# Substitutions in a minibinder against a PadR family regulator

The target is a DNA-binding PadR family transcriptional regulator from Actinomycetota, possibly just one domain of it. The site combines a helical surface of small residues and tyrosines with an arginine-rich stretch of strand and loop.

Target sequence: MRRQTYLILLALASGPLHGYGIVQRVGELSDGGVRIGAGTLYGALDRLAGDGLVEASGEEVVRGRNRRYYRLTGAGREAVAEETARLENLAAAARRLLGQARTEWGTA

Starting minibinder, 91 residues: SLEAVKERFDYLAEQNTEEALEAGEKFVDNIHEALIDLAEALKKEKSAKALRKQFEQVLDIAKPFFKSFGAGGVIDMKLDFFDEDIEKILQ

Predicted structure:
Amino acid sequence: MRRQTYLILLALASGPLHGYGIVQRVGELSDGGVRIGAGTLYGALDRLAGDGLVEASGEEVVRGRNRRYYRLTGAGREAVAEETARLENLAAAARRLLGQARTEWGTA
Amino acid sequence: SLEAVKERFDYLAEQNTEEALEAGEKFVDNIHEALIDLAEALKKEKSAKALRKQFEQVLDIAKPFFKSFGAGGVIDMKLDFFDEDIEKILQ
Repeated sequence: MRRQTYLILLALASGPLHGYGIVQRVGELSDGGVRIGAGTLYGALDRLAGDGLVEASGEEVVRGRNRRYYRLTGAGREAVAEETARLENLAAAARRLLGQARTEWGTA
Repeated sequence: SLEAVKERFDYLAEQNTEEALEAGEKFVDNIHEALIDLAEALKKEKSAKALRKQFEQVLDIAKPFFKSFGAGGVIDMKLDFFDEDIEKILQ
């Protein structure tokens, strides 16, 4: 799963958000490292909805315009959980490899 | 200029591809960022209103293009993003 896709899905894990709210949450989750434009987000949400991972979760009128909210589906929550587990396993493997390299230098 | 913006979207509409849709989305986002950078530099409500009007004119030109791809709903999101960025600058 691409990092941007994972961050969008993760931003929705705590509840529904509108587009700008998703961008703000992605920025927070990436420590300011990721900023998504409206067009990129709209295309990503459209694809994620087509994949059944995200769905519309209501609308409100703001400044005379419709503001759509999005939420994770059950499949979306599973996809986040699976990617999180994959990243945890990768992090554990990285710590072992880095520890092995340090042991070779420090004890040999 | 708005004429250059229209020429760009006329060209992208002729391509009629997914790559053209992505290019149109990126082009508008780049204009958004440029206008927000200028609004941040000026930090005045009068200037922000003028820049918002310019962005609306760009969106009016872009709207038929996005609608032709079934993506007309992106227009509201793009304007909402612009308004939120402006609000943060002026607070």

At the start, binder helix 4 supplies most of the interface. Its V74, M77 and F81 lie against a target surface that includes Y20, A38 and Y42, while its acidic residues pair with target R63, R65 and R67. All structures here are computed, and so is every verdict on binding; nothing is measured. Each round modifies the best design so far, called the current lead.

## Round 1: G73P

The G73P variant is predicted to bind worse than the starting design. Binder position 73, in helix 4, only grazes target Y42 as either glycine or proline, so the contacts don't explain the drop. Proline restricts the backbone and lacks an amide hydrogen, which may disturb the helix. G73 stays.

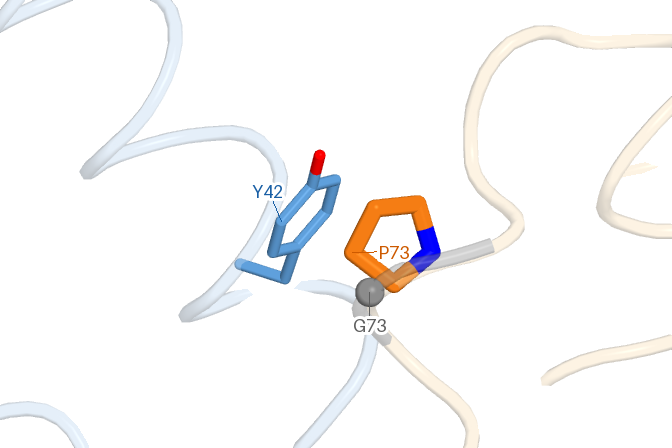
G73P beside target Y42, with the old side chain in gray, the new one in orange and target residues in blue. Throughout, dashed lines are the polar contacts of just the one model drawn; a bond that most other predictions lack is treated as absent in the text.

## Round 2: E84A

If E84A is introduced, binding is expected to weaken. Binder E84, in helix 4, rests against target Y20 and forms a salt bridge with target R67. Alanine still touches the tyrosine but cannot pair with the arginine. Binder D85 also loses its hydrogen bond to target Y20, and binder E25 its contact with target G39. A methyl group probably offers too little here, and the substitution is dropped.

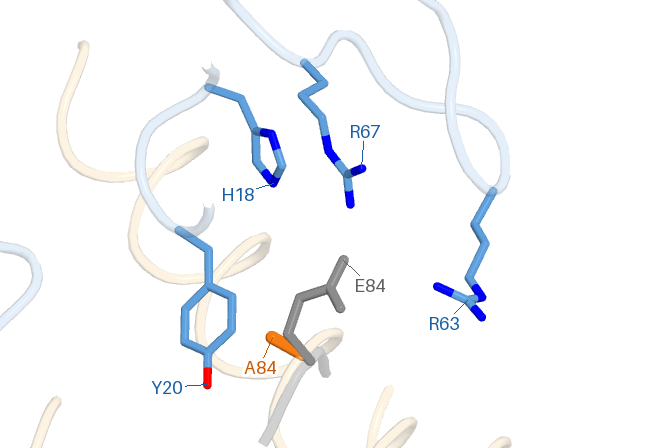
E84A with target H18, Y20, R63 and R67.

## Round 3: D29H/G73Q

Relative to the current lead, D29H/G73Q makes the predicted interaction much weaker. Beforehand, binder D29 in helix 2 only brushes target G37, A38 and G39, and binder G73 brushes target Y42. The variant cannot be placed reliably on the target, so there are no new contacts to read and neither substitution can be singled out. Both are discarded.

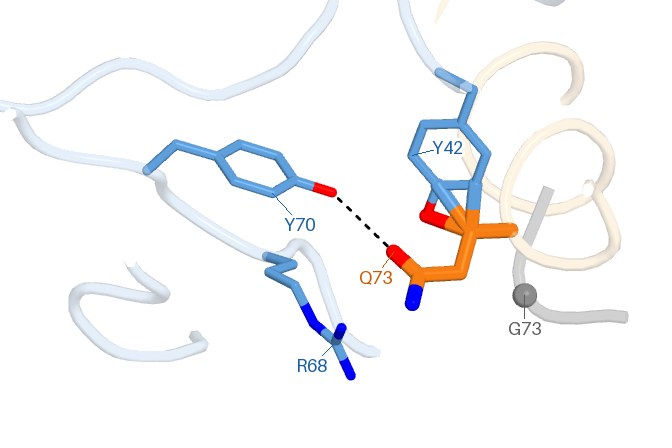
G73Q with target Y42, R68 and Y70.

## Round 4: D76G

Next is D76G, and predicted affinity falls sharply. Binder D76, in helix 4, makes only glancing contact with target R65 and N66, and the variant has no trustworthy bound arrangement. Such light contact hardly explains so large a loss. Glycine's flexibility may instead destabilize the main binding helix. The starting design remains the current lead.

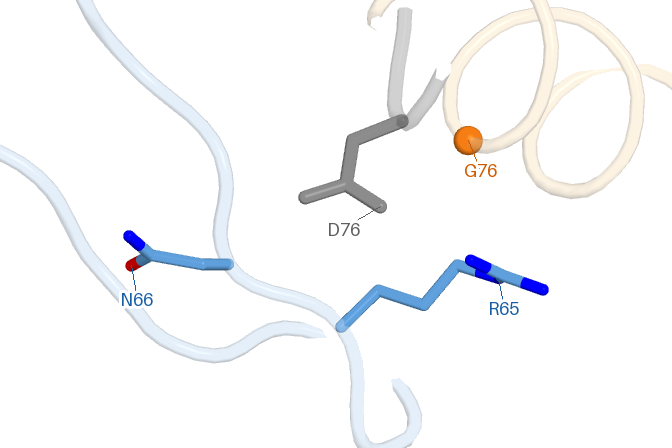
D76G with target R65 and N66.

## Round 5: E25Y/E84M

The computed outcome of E25Y/E84M is an improvement in binding. In helix 2, binder E25 touches only target G39, whereas Y25 spreads over target G39, Y42 and G43. Glycines leave a helix surface open, which suits a flat aromatic ring. Binder M84 keeps the contact with target Y20 but gives up the salt bridge to R67.

Elsewhere, binder E22 gains a salt bridge with target R47, and binder D29 gains hydrogen bonds to the backbone of target A38 and T40. This suggests that helix 2 seats more closely, although the round does not separate the two substitutions. Both go into the current lead.

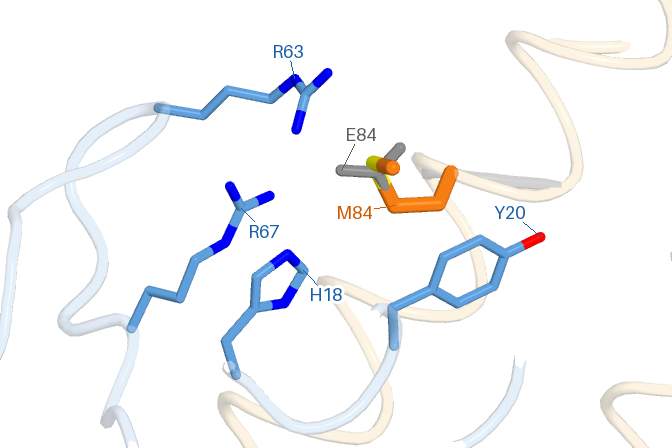
E84M with target H18, Y20, R63 and R67.

## Round 6: M84F

The M84F variant is modelled as binding far worse than the current lead. Binder M84 lies against target Y20, but with phenylalanine no dependable complex emerges. A rigid ring may not fit where a flexible, unbranched chain does. M84 is retained.

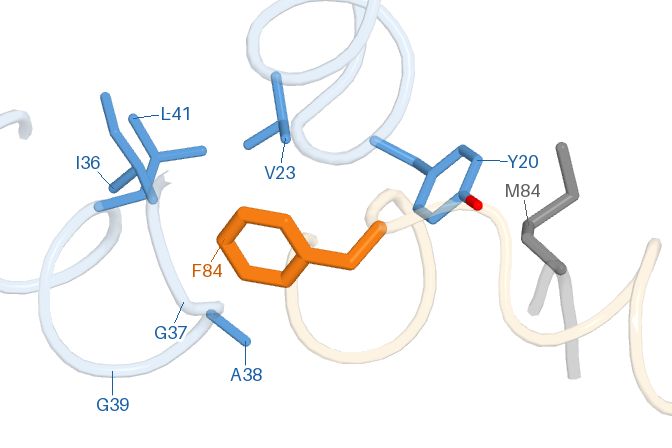
M84F laid onto the earlier design's pose, with target Y20, V23, I36, G37, A38, G39 and L41.

## Round 7: E33F

With E33F in the binder, binding is predicted to improve. Binder E33, in helix 2, forms a salt bridge with target R35, while phenylalanine lies against both R35 and the neighboring G37. Binder D29 adds a hydrogen bond to target T40, and binder F81 picks up target G37. Covering this loop with a ring seems to be worth more than the charge pair, perhaps because water competes for such pairs. E33F is carried forward.

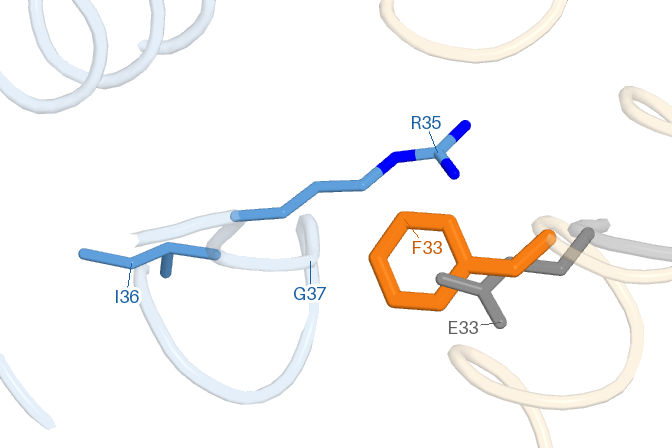
E33F with target R35, I36 and G37.

## Round 8: D80N

Compared with the current lead, D80N weakens the modelled interaction. Binder D80, in helix 4, forms a salt bridge with target R67, whereas asparagine hydrogen bonds to the backbone of target N66. Binder F81 also trades target G37 for L41. Since the two side chains are nearly the same size, the likely cause is the loss of negative charge beside the target's arginines. D80 stays.

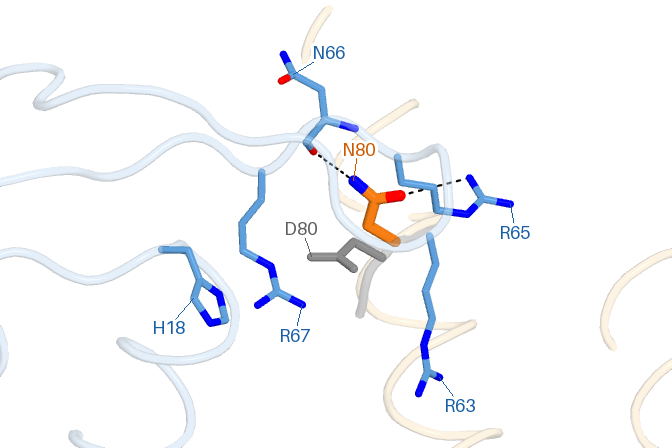
D80N with target H18, R63, R65, N66 and R67.

## Round 9: K78Y

With K78Y, predicted affinity improves. Binder K78, in helix 4, contacts only target A38. Tyrosine covers both A38 and G39 of the target and hydrogen bonds to the G39 backbone, though binder F81 loses its contact with target G37. A ring with a polar tip plausibly suits this exposed backbone, and removing a positive charge may also help against an arginine-rich site. K78Y joins the current lead.

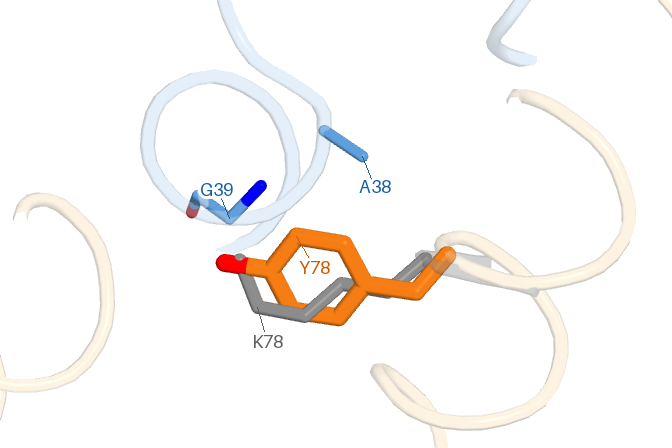
K78Y with target A38 and G39.

## Round 10: D85M

The predicted outcome of D85M is essentially no change in binding. Binder D85, in helix 4, both touches target Y20 and hydrogen bonds to it. Methionine keeps only the packing, so either the bond contributes little or nonpolar contact makes up for it. The current lead keeps D85.

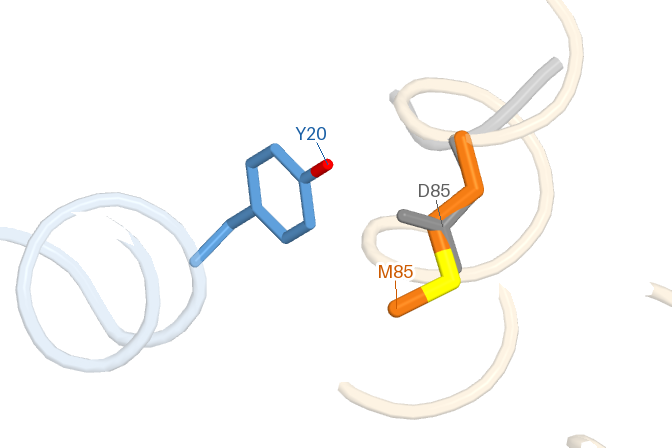
D85M with target Y20.

## Round 11: L38E

The L38E variant is expected to bind about as well as the current lead. Binder position 38, in helix 2, makes no lasting contact with the target as leucine or glutamate, which probably explains why the added charge matters so little. The substitution is not kept.

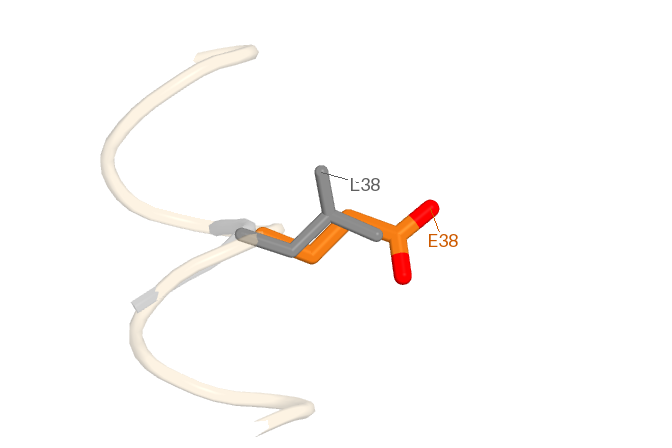
L38E in the binder, with no target residue close enough to be drawn.

## Round 12: K88R

If K88R is introduced, predicted binding stays about the same. In the current lead, K88 in helix 4 only skims target Y20 and Q24, and arginine skims Y20 alone. The swap preserves the charge at what looks like the rim of the interface. K88 stays.

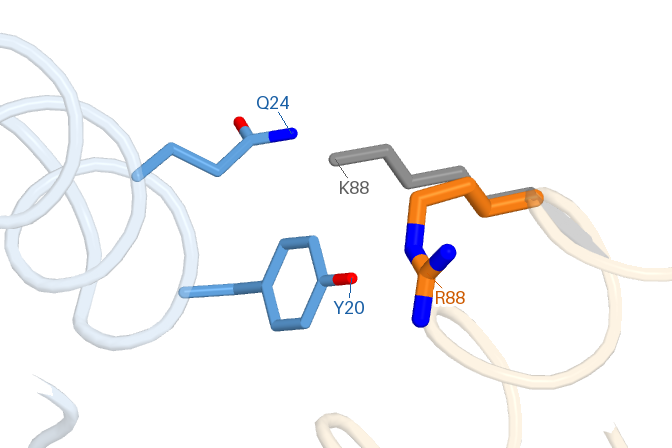
K88R with target Y20 and Q24.

## Round 13: D29H

Relative to the current lead, D29H makes the computed interaction weaker. By now binder D29 sits against target G37 and hydrogen bonds to the backbone of target A38, G39 and T40, as well as to the T40 side chain. A small carboxylate is well suited to the free backbone NH groups at the start of a helix.

Histidine loses these bonds and only grazes target G37. Binder Y25 also loses target Y42 and G43, and binder F33 loses target G37. New contacts from binder A71 to target Y42 and binder D85 to target R35 apparently don't compensate, and D29 is retained.

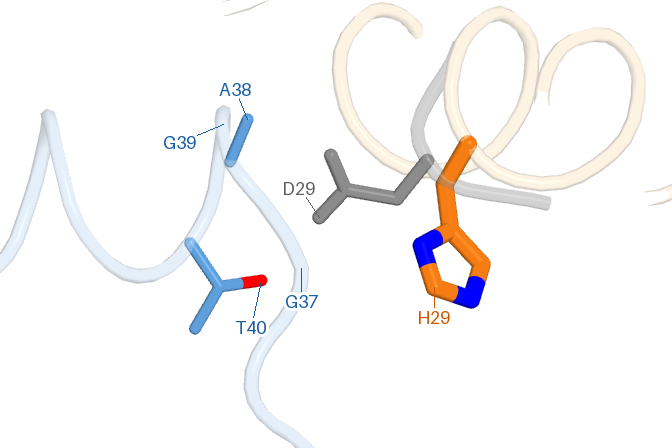
D29H with target G37, A38, G39 and T40.

## Round 14: F81M

Next comes F81M, and predicted affinity holds roughly steady. Either side chain at this helix 4 position nestles against target G19, Y20, V23 and A38, although binder D85 loses its contacts with target Y20 in the variant. The patch seems to accept a sizeable hydrophobic group without requiring a ring. The current lead keeps F81.

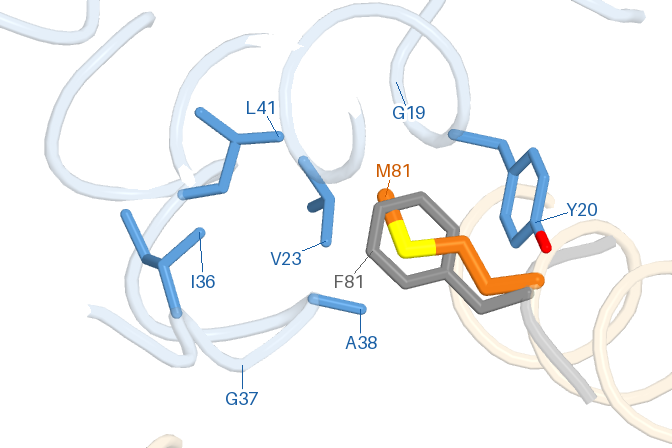
F81M with target residues including G19, Y20, V23 and A38.

## Round 15: H32F/Q54K

The modelled result of H32F/Q54K is no real change in binding. Binder positions 32, in helix 2, and 54, in helix 3, have no persistent target contact before or after. An extra hydrophobic ring presumably adds little unless it meets the target. Neither substitution is kept.

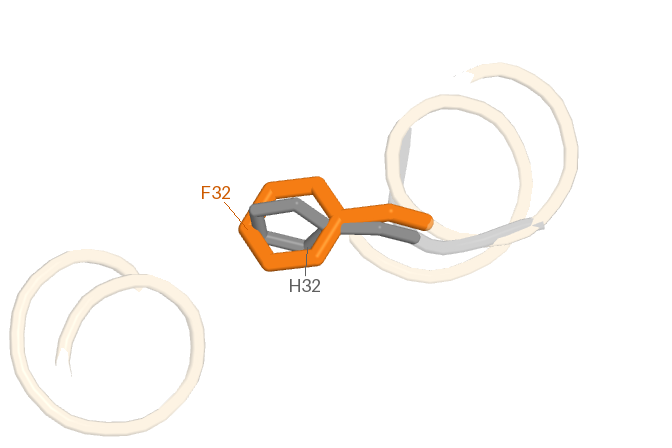
H32F in the binder, with no target residue near enough to be shown.

## Round 16: R52W/D76A

The R52W/D76A variant is predicted to bind much like the current lead. Binder R52, in helix 3, sits near the like-charged target R65, while tryptophan makes no consistent contact. Binder D76 now leans on target R65, whereas alanine only brushes R65 and N66. Relief of repulsion could offset lost packing, or both effects could be small. The contrast with D76G fits alanine's greater helix propensity, though the backgrounds differ. The pair is not adopted.

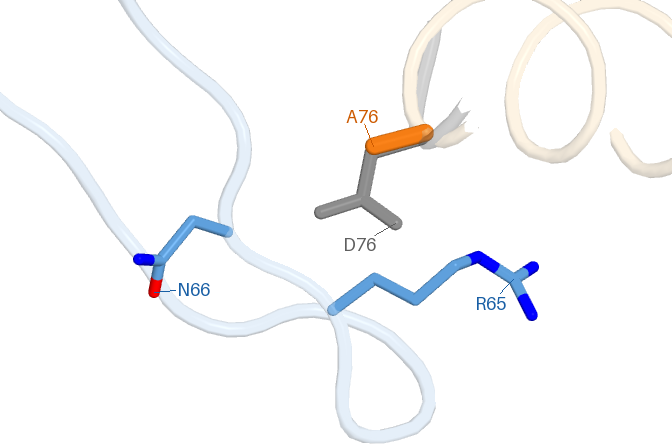
D76A with target R65 and N66.

## Round 17: D29Q

Introducing D29Q is expected to weaken binding. Glutamine still touches target G37 and hydrogen bonds to target T40, but it bonds to the G37 backbone in place of the backbone of A38, G39 and T40. Binder Y78 also loses its hydrogen bond to target G39, and binder D80 its salt bridge to target R63. A longer, neutral side chain apparently cannot reproduce aspartate's fit, so D29 stays.

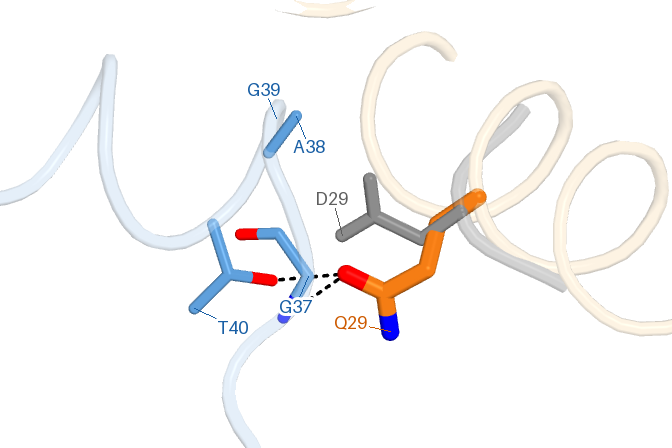
D29Q with target G37, A38, G39 and T40.

## Round 18: M84E

Against the current lead, M84E makes the predicted interaction neither clearly stronger nor weaker. The restored glutamate touches target Y20, as methionine does, and adds salt bridges to target R63 and R67, perhaps offset by the cost of shedding water. This tie suggests that E25Y drove the gain in round 5, although the background has since changed. M84 is retained.

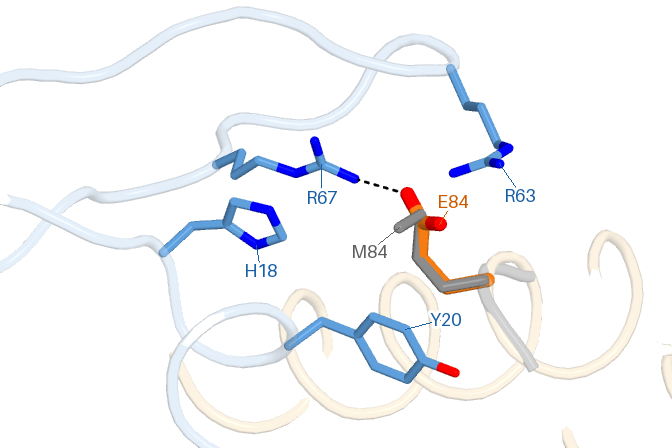
M84E with target H18, Y20, R63 and R67.

## The final design and what this target wants

The best design is the lead from round 9, carrying E25Y/E33F/K78Y/E84M. It is predicted to bind far better than the start, and its interface is modelled with confidence.

Final sequence: SLEAVKERFDYLAEQNTEEALEAGYKFVDNIHFALIDLAEALKKEKSAKALRKQFEQVLDIAKPFFKSFGAGGVIDMYLDFFDMDIEKILQ

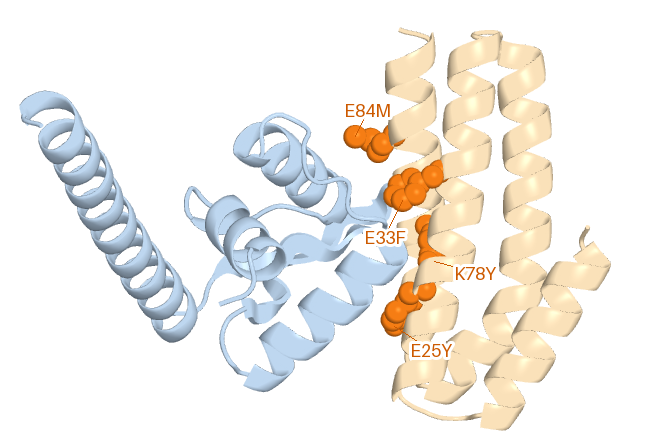
The whole final complex, with the target in pale blue, the binder in pale orange and side chains that differ from the start as orange spheres.

The predictions favor aromatic side chains over the target's glycine-rich stretch from R35 to G43: phenylalanine at binder position 33, tyrosine at 78 and, on less direct evidence, tyrosine at 25. Among these rings they favor aspartate at binder position 29, bonded to the exposed start of the target helix.

On binder helix 4, they favor a sizeable hydrophobic residue at 81, either phenylalanine or methionine, and a long, flexible one at 84, either methionine or glutamate. Binder position 80 does better with a negative charge facing target R63 and R67. Binder V74 and M77 add packing, and binder E22, D37, D83 and E87 pair with target arginines, but none of these is tested by substitution.

The models disfavor proline at binder position 73, glycine at 76, asparagine at 80, alanine or phenylalanine at 84, and histidine or glutamine at 29. The substitutions tried at binder positions 32, 38, 54, 85 and 88 leave predicted binding about where it is.